Reading substitutions in a nanobody against a DUF1871 family protein

The target is a DUF1871 family protein from Sphingomonadaceae: MTELDAIKMLLWKEWDPIGVNDDPNASGEYDAYAEQLYGMLSRGADDDELARHLSWCVTALIGLGADDAHSSSIARKAVAIHLCHARK

The starting nanobody, numbered sequentially along its chain, is: QVQLQESGGGLVQAGGSLRLSCAASGSSFSLYDMGWYRQAPGKQRELVAHSFASGFIHYADSVKGRFTISRDNAKNTVYLQMNSLKPEDTAVYYCNAILPYSPDGIEAYWGQGTQVTVSS

Folding the sequences together gives this model.
């Protein structure tokens, strides 16, 4: 599984701010957000920066109330995925 | 750049129906994820319905079976048909458009909102 695919799965299964993870036909609907996180991680972003970005996406783009603790949890998992894939 | 204009709100008796419209200006309407959200006084904004560019449609549990989202790409318009209205549906309803892939990243646009009031 590629790093990007793992991040896509993380956002689909666990982040899911719109509430669509019970329908596999919607599995691609967060791919653009996952690609942004992947790019941020590739540039060395840490979990605090990722968490702020995720909360901003929920409030500014999606238009829902942020859950900062949830954003931090997802950000830490994304960093863990990155660190796992970055080692050769 | 997209501008969104909602219409169709108003006062209605419980059990009645309303149809909201959201007209979008600009090109590439078929590429946008379109959504309806609502916000009652003192509450957080919540999702009502979402029509993804992919064709997938999602409804909040509180409105399933009563509300129907649809879109007409030829008219750059998304609709929300609201049936069997309840007083708890009273809110300002907002239209949202998200472009997932643009040269500047993910872009989002919001309408000004239209008031729906359901009296018992």
């Amino acid at each position: 599984m590629t790093e990007l695919d793992a991040i896509k799965m993380l956002l689909w299964k666990e982040w899911d701010p719109i509430g669509v993870n019970d329908d596999p036909n919607a599995s691609g609907e967060y791919d653009a957000y996952a690609e942004q996180l992947y790019g941020m991680l590739s540039r060395g972003a840490d979990d605090d920066e990722l968490a702020r970005h995720l909360s901003w996406c929920v409030t500014a783009l999606i238009g829902l109330g942020a859950d900062d603790a949830h954003s931090s949890s997802i950000a830490r998992k994304a960093v863990a995925i990155h660190l796992c894939h970055a080692r050769k | 750049q997209v501008q969104l204009q909602e219409s169709g709100g108003g006062l209605v008796q419980a059990g009645g129906s309303l149809r909201l419209s959201c007209a979008a200006s600009g090109s590439s309407f078929s590429l946008y994820d379109m959504g309806w959200y609502r916000q009652a006084p003192g509450k957080q904004r919540e999702l009502v319905a979402h029509s993804f560019a992919s064709g997938f449609i999602h409804y909040a549990d509180s409105v399933k079976g009563r509300f129907t989202i649809s879109r007409d790409n030829a008219k750059n318009t998304v609709y929300l048909q609201m049936n069997s209205l309840k007083p708890e549906d009273t809110a300002v309803y907002y239209c949202n458009a998200i472009l997932p892939y643009s040269p500047d990243g993910i872009e989002a646009y919001w309408g000004q909102g239209t008031q729906v009031t359901v009296s018992s």

All structures and outcomes here come from prediction, not measurement.

Problem: Binder Asp33 sits near the like charge of target Glu29, while binder Ile106 rests against target Ala32, Tyr33, Gln36 and Leu61. What does D33N/I106Y do?

Solution: It scores far below the start, which remains the working design, and has no reliable pose. Tyrosine may be too bulky at 106, but either substitution could be responsible.

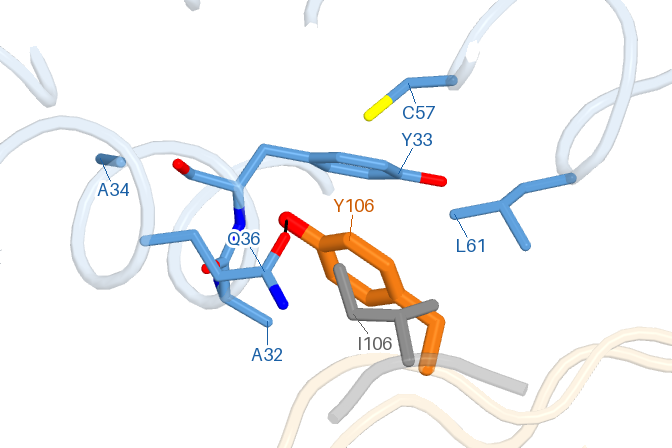
I106Y near target Tyr33, Gln36 and Leu61, with the old side chain gray, the new one orange and target residues blue. Each close-up shows one of several predicted models, with close polar atoms joined by dashes; the discussion ignores those that don't recur across predictions.

Problem: Binder His58 touches target Val20 and hydrogen-bonds to the Ile18 backbone. Binder Tyr101 packs and hydrogen-bonds with target Ala32 and Glu35. How does H58F/Y101I fare?

Solution: The calculation strongly disfavors it and cannot place the binder confidently. Neither new side chain can hydrogen-bond, which may contribute.

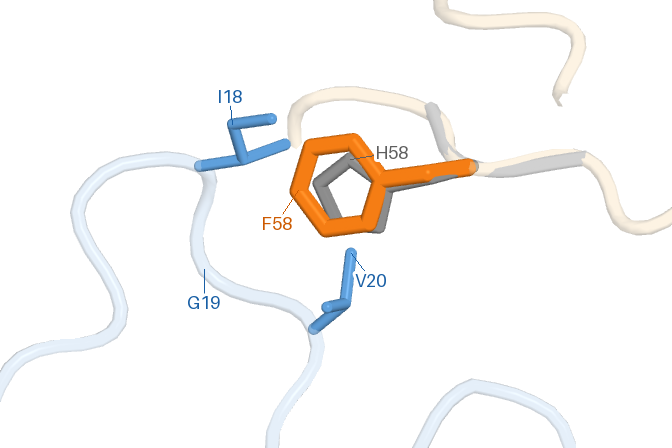
H58F, overlaid on the earlier pose, beside target Ile18, Gly19 and Val20.

Problem: In the binder's CDR3 loop, Asn96 grazes target Leu61 and Gly105 grazes target Gln36. What follows from N96Y/G105L?

Solution: The design ranks far lower, with an uncertain pose. The larger residues may crowd the interface or reshape the loop.

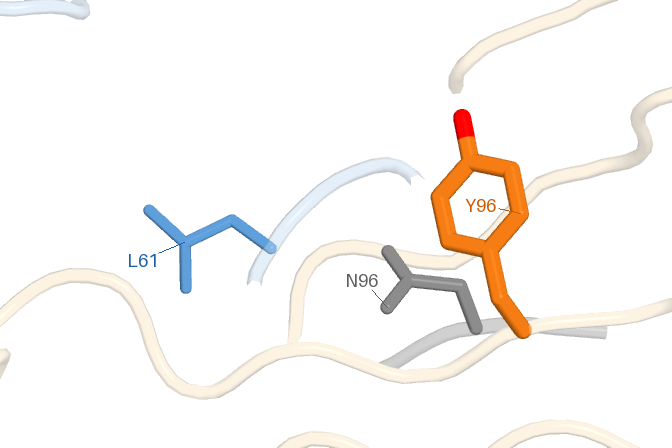
N96Y beside target Leu61.

Problem: Phe52, in the binder's CDR2 loop, lies against target Ile18, Val20 and Glu29, and binder Asn96 skims target Leu61. Where does F52R/N96L rank?

Solution: Far lower, and no dependable pose emerges. Arginine could in principle pair with Glu29, but its charge probably suits nonpolar Ile18 and Val20 poorly.

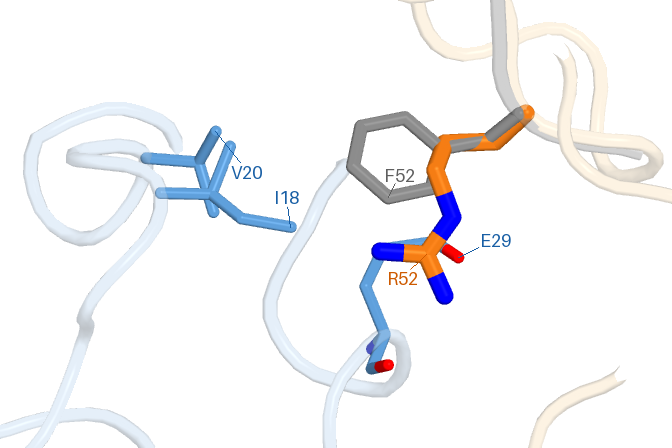
F52R, overlaid on the earlier pose, with target Ile18, Val20 and Glu29.

Problem: F52L/P100D/I106F replaces that same Phe52, along with Pro100, which brushes target Ala32, and Ile106, which meets target Tyr33 and its neighbors. What is the predicted effect?

Solution: It is strongly negative, with no trustworthy pose to explain it. One possibility is that binder Asp100 is unwelcome near this acidic stretch of the target.

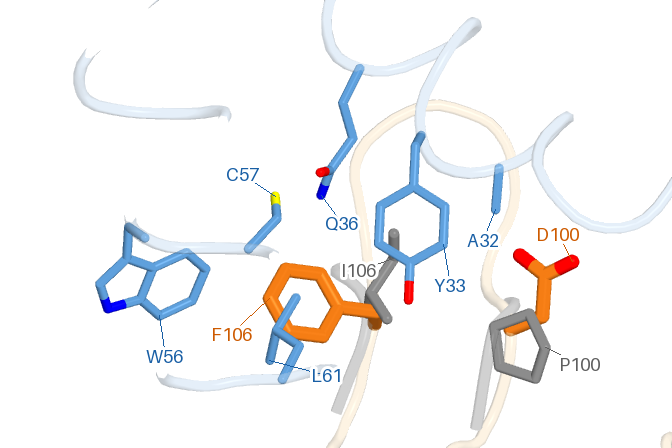
I106F and P100D, overlaid on the earlier pose, near target Ala32, Tyr33 and Leu61.

Problem: Binder His58 and Tyr101 hydrogen-bond at target Ile18 and at Ala32 and Glu35, respectively. How does H58F/Y101R compare?

Solution: It scores above the start and becomes the working design. Phe58 covers target Ile18, Gly19 and Val20, and binder Leu47 reaches Ile18. Arg101 stays against target Ala32 and forms a salt bridge with Glu35. This design differs from H58F/Y101I only at 101, so arginine is favored over isoleucine there, probably for its charge.

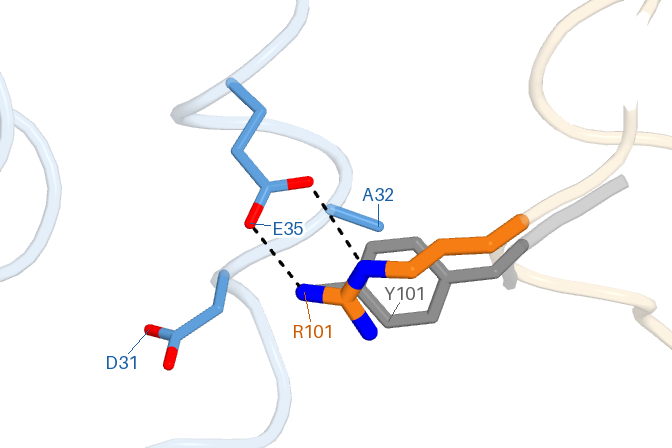
Y101R with target Asp31, Ala32 and Glu35.

Problem: Binder His50 only brushes target Ile18, and binder Ser102 has no lasting target contact. What does H50Y/S102G do?

Solution: It is predicted to bind more tightly, and both substitutions carry forward. Neither new residue touches the target consistently, so the contacts do not explain the gain.

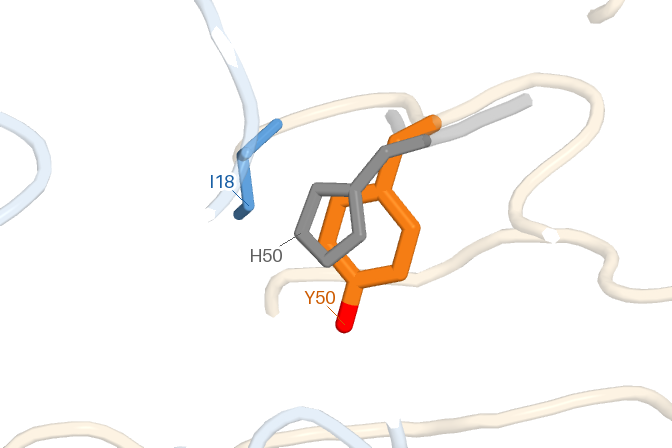
H50Y beside target Ile18.

Problem: Binder Arg101 touches target Ala32 and pairs with Glu35, while binder Gly105 skims target Gln36. How does R101F/G105Q fare?

Solution: It scores far below the working design. Neither new residue holds a contact, although binder Tyr50 gains target Ile18 and binder Pro103 engages target Glu35 and Gln36. These additions apparently cannot offset losing the salt bridge or glycine's flexibility.

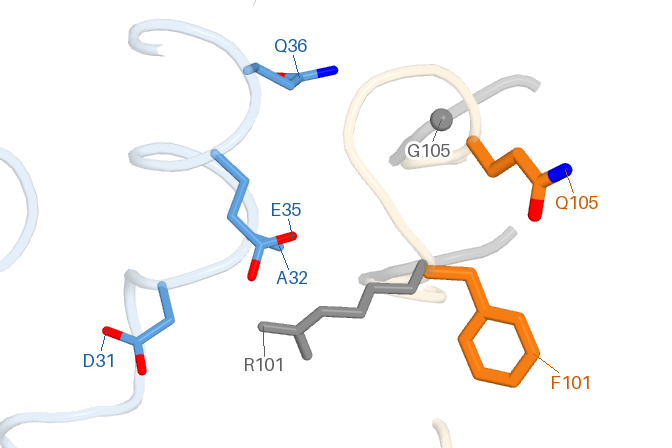
R101F and G105Q near target Glu35 and Gln36.

Problem: With the same binder residues facing target Ala32, Glu35 and Gln36, what about R101Y/G105K?

Solution: Predicted binding is much weaker. Tyr101 meets Ala32 and hydrogen-bonds to Glu35, while Lys105 hardly reaches Gln36. A neutral hydrogen bond may be a poor replacement for the charge pair.

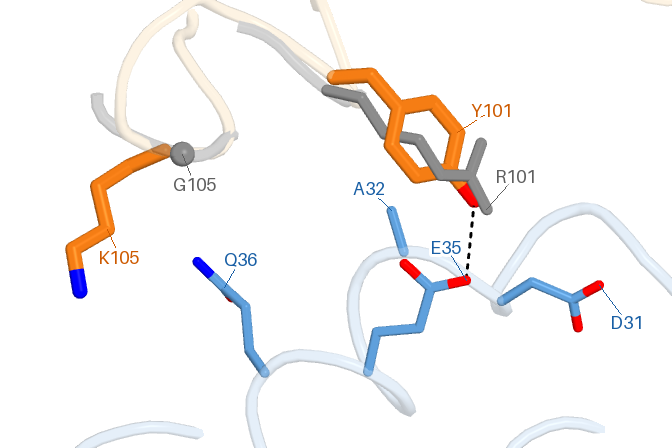
R101Y and G105K near target Glu35 and Gln36.

Problem: Binder Phe52 contacts target Ile18 and Glu29, and binder Phe56 lies along target Val20, Asp23, Asn25 and Ala26. Where does F52Y/F56H rank?

Solution: It ranks far lower and lacks a convincing pose. The more polar rings may fit this patch less well, though their effects cannot be separated.

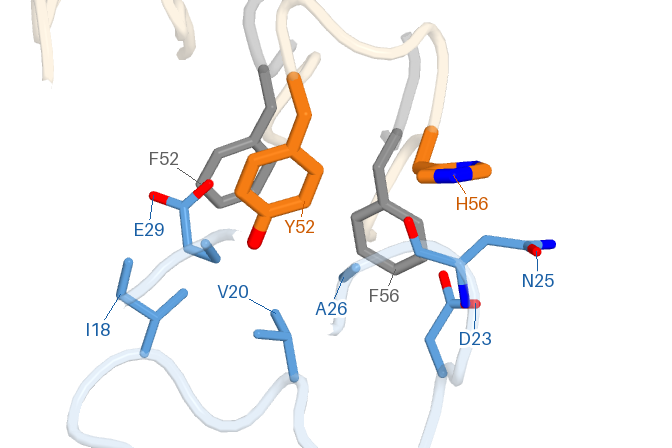
F52Y and F56H with target Ile18, Val20, Asp23 and Glu29.

Problem: Binder Phe58 rests on target Ile18 and Val20, and binder Arg101 pairs with target Glu35. What is the predicted effect of F58I/R101F?

Solution: It is negative. Ile58 covers target Ile18 through Val20, while Phe101 touches target Asp31 and Ala32 but not Glu35. The missing salt bridge is a likely cost, though other contacts shift too, with binder Leu47 leaving Ile18.

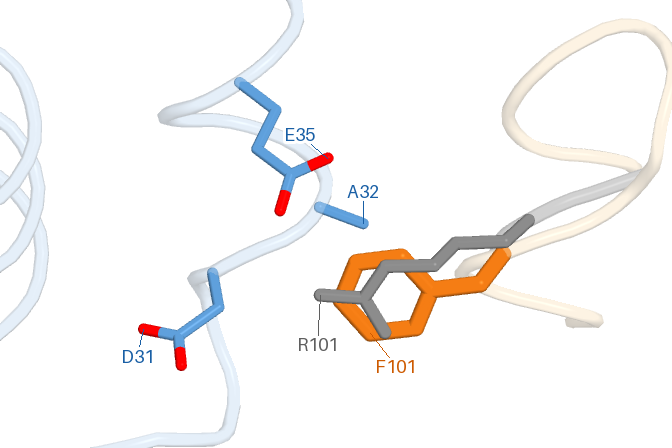
R101F with target Asp31, Ala32 and Glu35.

Problem: F58P/R101W/G105P alters those same contact residues, plus binder Gly105 at the edge of target Gln36. What happens?

Solution: The design is strongly disfavored by the calculation, and its placement is unresolved. Arginine's charge is gone, and the prolines may distort the backbone.

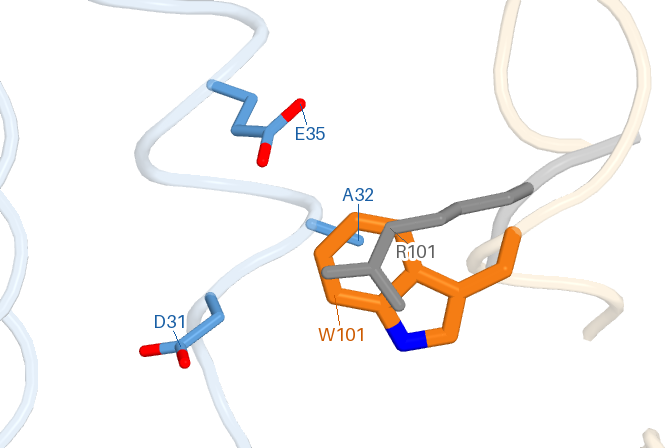
R101W with target Asp31, Ala32 and Glu35.

Problem: Binder Phe56 lines the target loop between Val20 and Ala26, Pro100 grazes target Ala32, and Ile106 meets target Ala32, Tyr33, Gln36 and Leu61. How does F56M/P100L/I106M compare?

Solution: It ranks higher and becomes the working design. On the target, Met56 touches Asn25, Ala26 and Glu29, Leu100 covers Ala32 and Tyr33, and Met106 trades Ala32 for Trp56. Binder residues 50, 52 and 58 gain packing along target Ile18 to Val20, and binder Asp33 no longer sits close to Glu29. Fuller nonpolar packing and less repulsion may both help, but no single substitution can be credited.

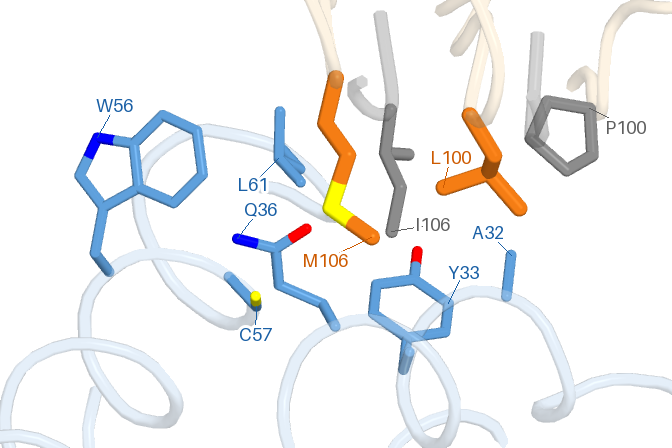
I106M and P100L with target Ala32, Tyr33, Trp56 and Leu61.

Problem: Binder Tyr50 now leans on target Ile18, and binder Arg101 still pairs with target Glu35. What does Y50L/R101Y do?

Solution: It is predicted to bind much more weakly. Leu50 scarcely reaches Ile18, Tyr101 offers Glu35 a hydrogen bond in place of the salt bridge, and binder Ile98 loses target Ile62. Thinner packing at these spots and the lost charge are plausible causes.

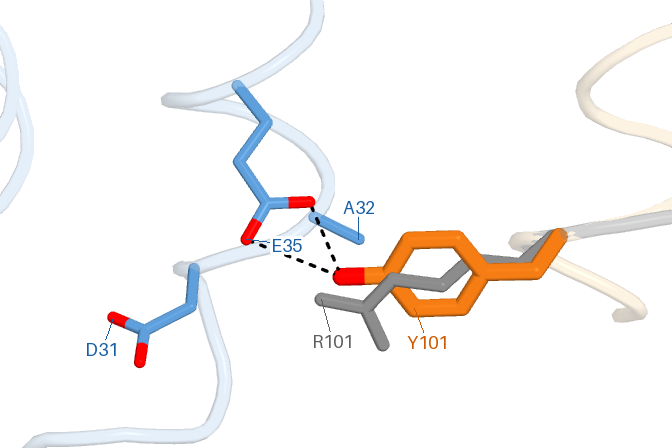
R101Y with target Asp31, Ala32 and Glu35.

Problem: Binder Tyr50 touches target Ile18, and binder Leu100 covers target Ala32 and Tyr33. How does Y50H/L100V fare?

Solution: It scores far below the working design. Both new residues keep those partners, but binder Met106 exchanges target Trp56 for Ala32. That shift may matter, although the contacts change little for so large a drop.

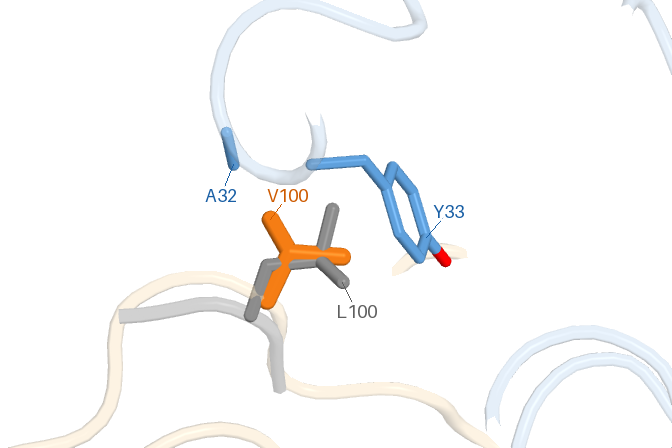
L100V beside target Ala32 and Tyr33.

Problem: Binder Leu100 and Arg101 engage target Ala32, Tyr33 and Glu35, while binder Glu107 brushes target Leu61. What follows from L100M/R101W/E107Y?

Solution: The predicted effect is strongly negative. Met100 and Tyr107 touch what their predecessors do, but Trp101 finds no steady partner and binder Met106 loses target Trp56. Those losses probably contribute.

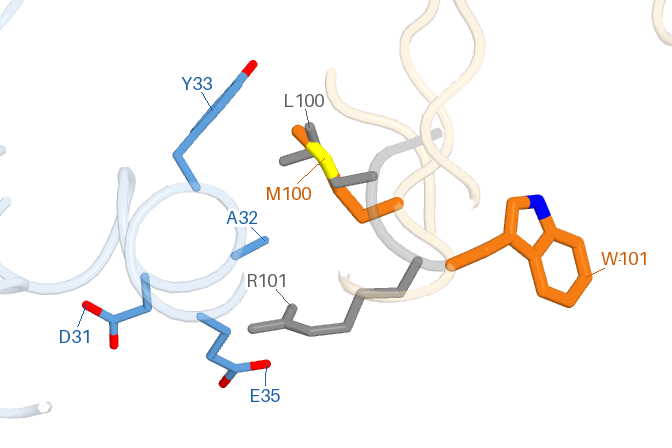
L100M and R101W with target Ala32, Tyr33 and Glu35.

Problem: Binder Met56 contacts target Asn25, Ala26 and Glu29, and binder Phe58 covers target Ile18 through Val20. Where does M56Y/F58K rank?

Solution: It ranks higher and is kept. Tyr56 retains methionine's partners, adds target Val20 and Asp23, and hydrogen-bonds to Asp23. Lys58 preserves the packing and hydrogen-bonds to the target's Gly19 backbone. Side chains that both pack and donate hydrogen bonds seem to suit this acidic loop when their geometry fits.

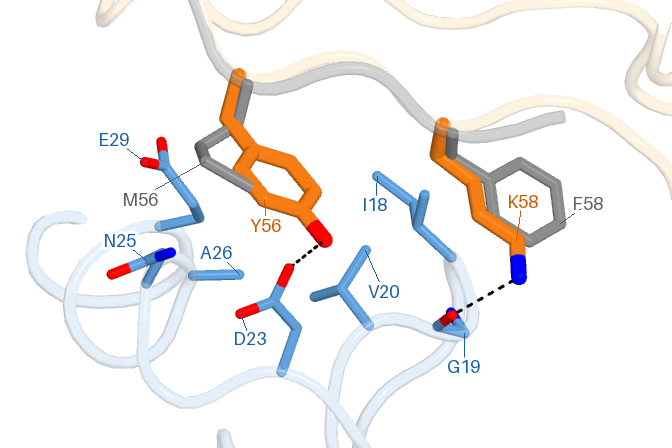
M56Y and F58K with target Gly19, Val20, Asp23 and Glu29.

This last working design is the best overall and ranks far above the start. It carries H50Y/F56Y/H58K/P100L/Y101R/S102G/I106M, and its sequence is: QVQLQESGGGLVQAGGSLRLSCAASGSSFSLYDMGWYRQAPGKQRELVAYSFASGYIKYADSVKGRFTISRDNAKNTVYLQMNSLKPEDTAVYYCNAILLRGPDGMEAYWGQGTQVTVSS

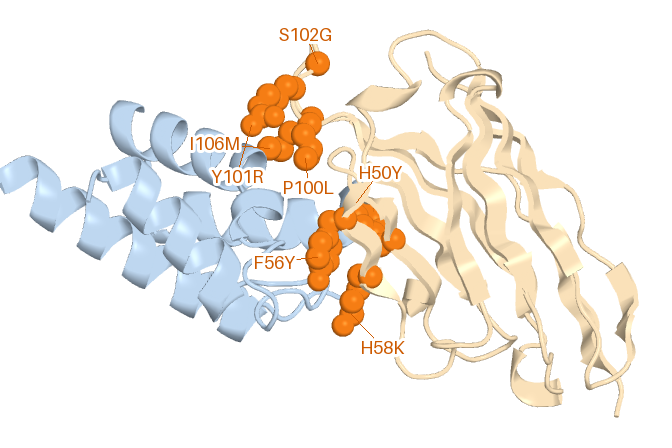
The final complex, with the target pale blue, the binder pale orange and side chains that differ from the start as orange spheres.

Against the target stretch from Ile18 to Glu29, the predictions favor an aromatic CDR2 surface with well-placed hydrogen-bond donors. Binder Tyr50 and Phe52 cover target Ile18, while Ser54, Tyr56 and Lys58 bond to target Glu29, Asp23 and the Gly19 backbone, respectively.

Against the target helices, they favor nonpolar CDR3 side chains beside a positive charge: Leu100 on target Ala32 and Tyr33, flexible Met106 reaching target Trp56, and Arg101 paired with target Glu35. Binder Tyr37, Asn96, Ile98, Ala108 and Trp110 complete the modelled interface along target Leu61 to Leu64, through packing and hydrogen bonds to the backbone.

The clearest thing to avoid is replacing binder Arg101 with an aromatic residue, since every such design ranks lower. Designs that replace binder Phe52, Asn96, Gly105 or Tyr50, or put a ring at 106, are also disfavored. Because these substitutions always come with others, the preference at each position remains an inference.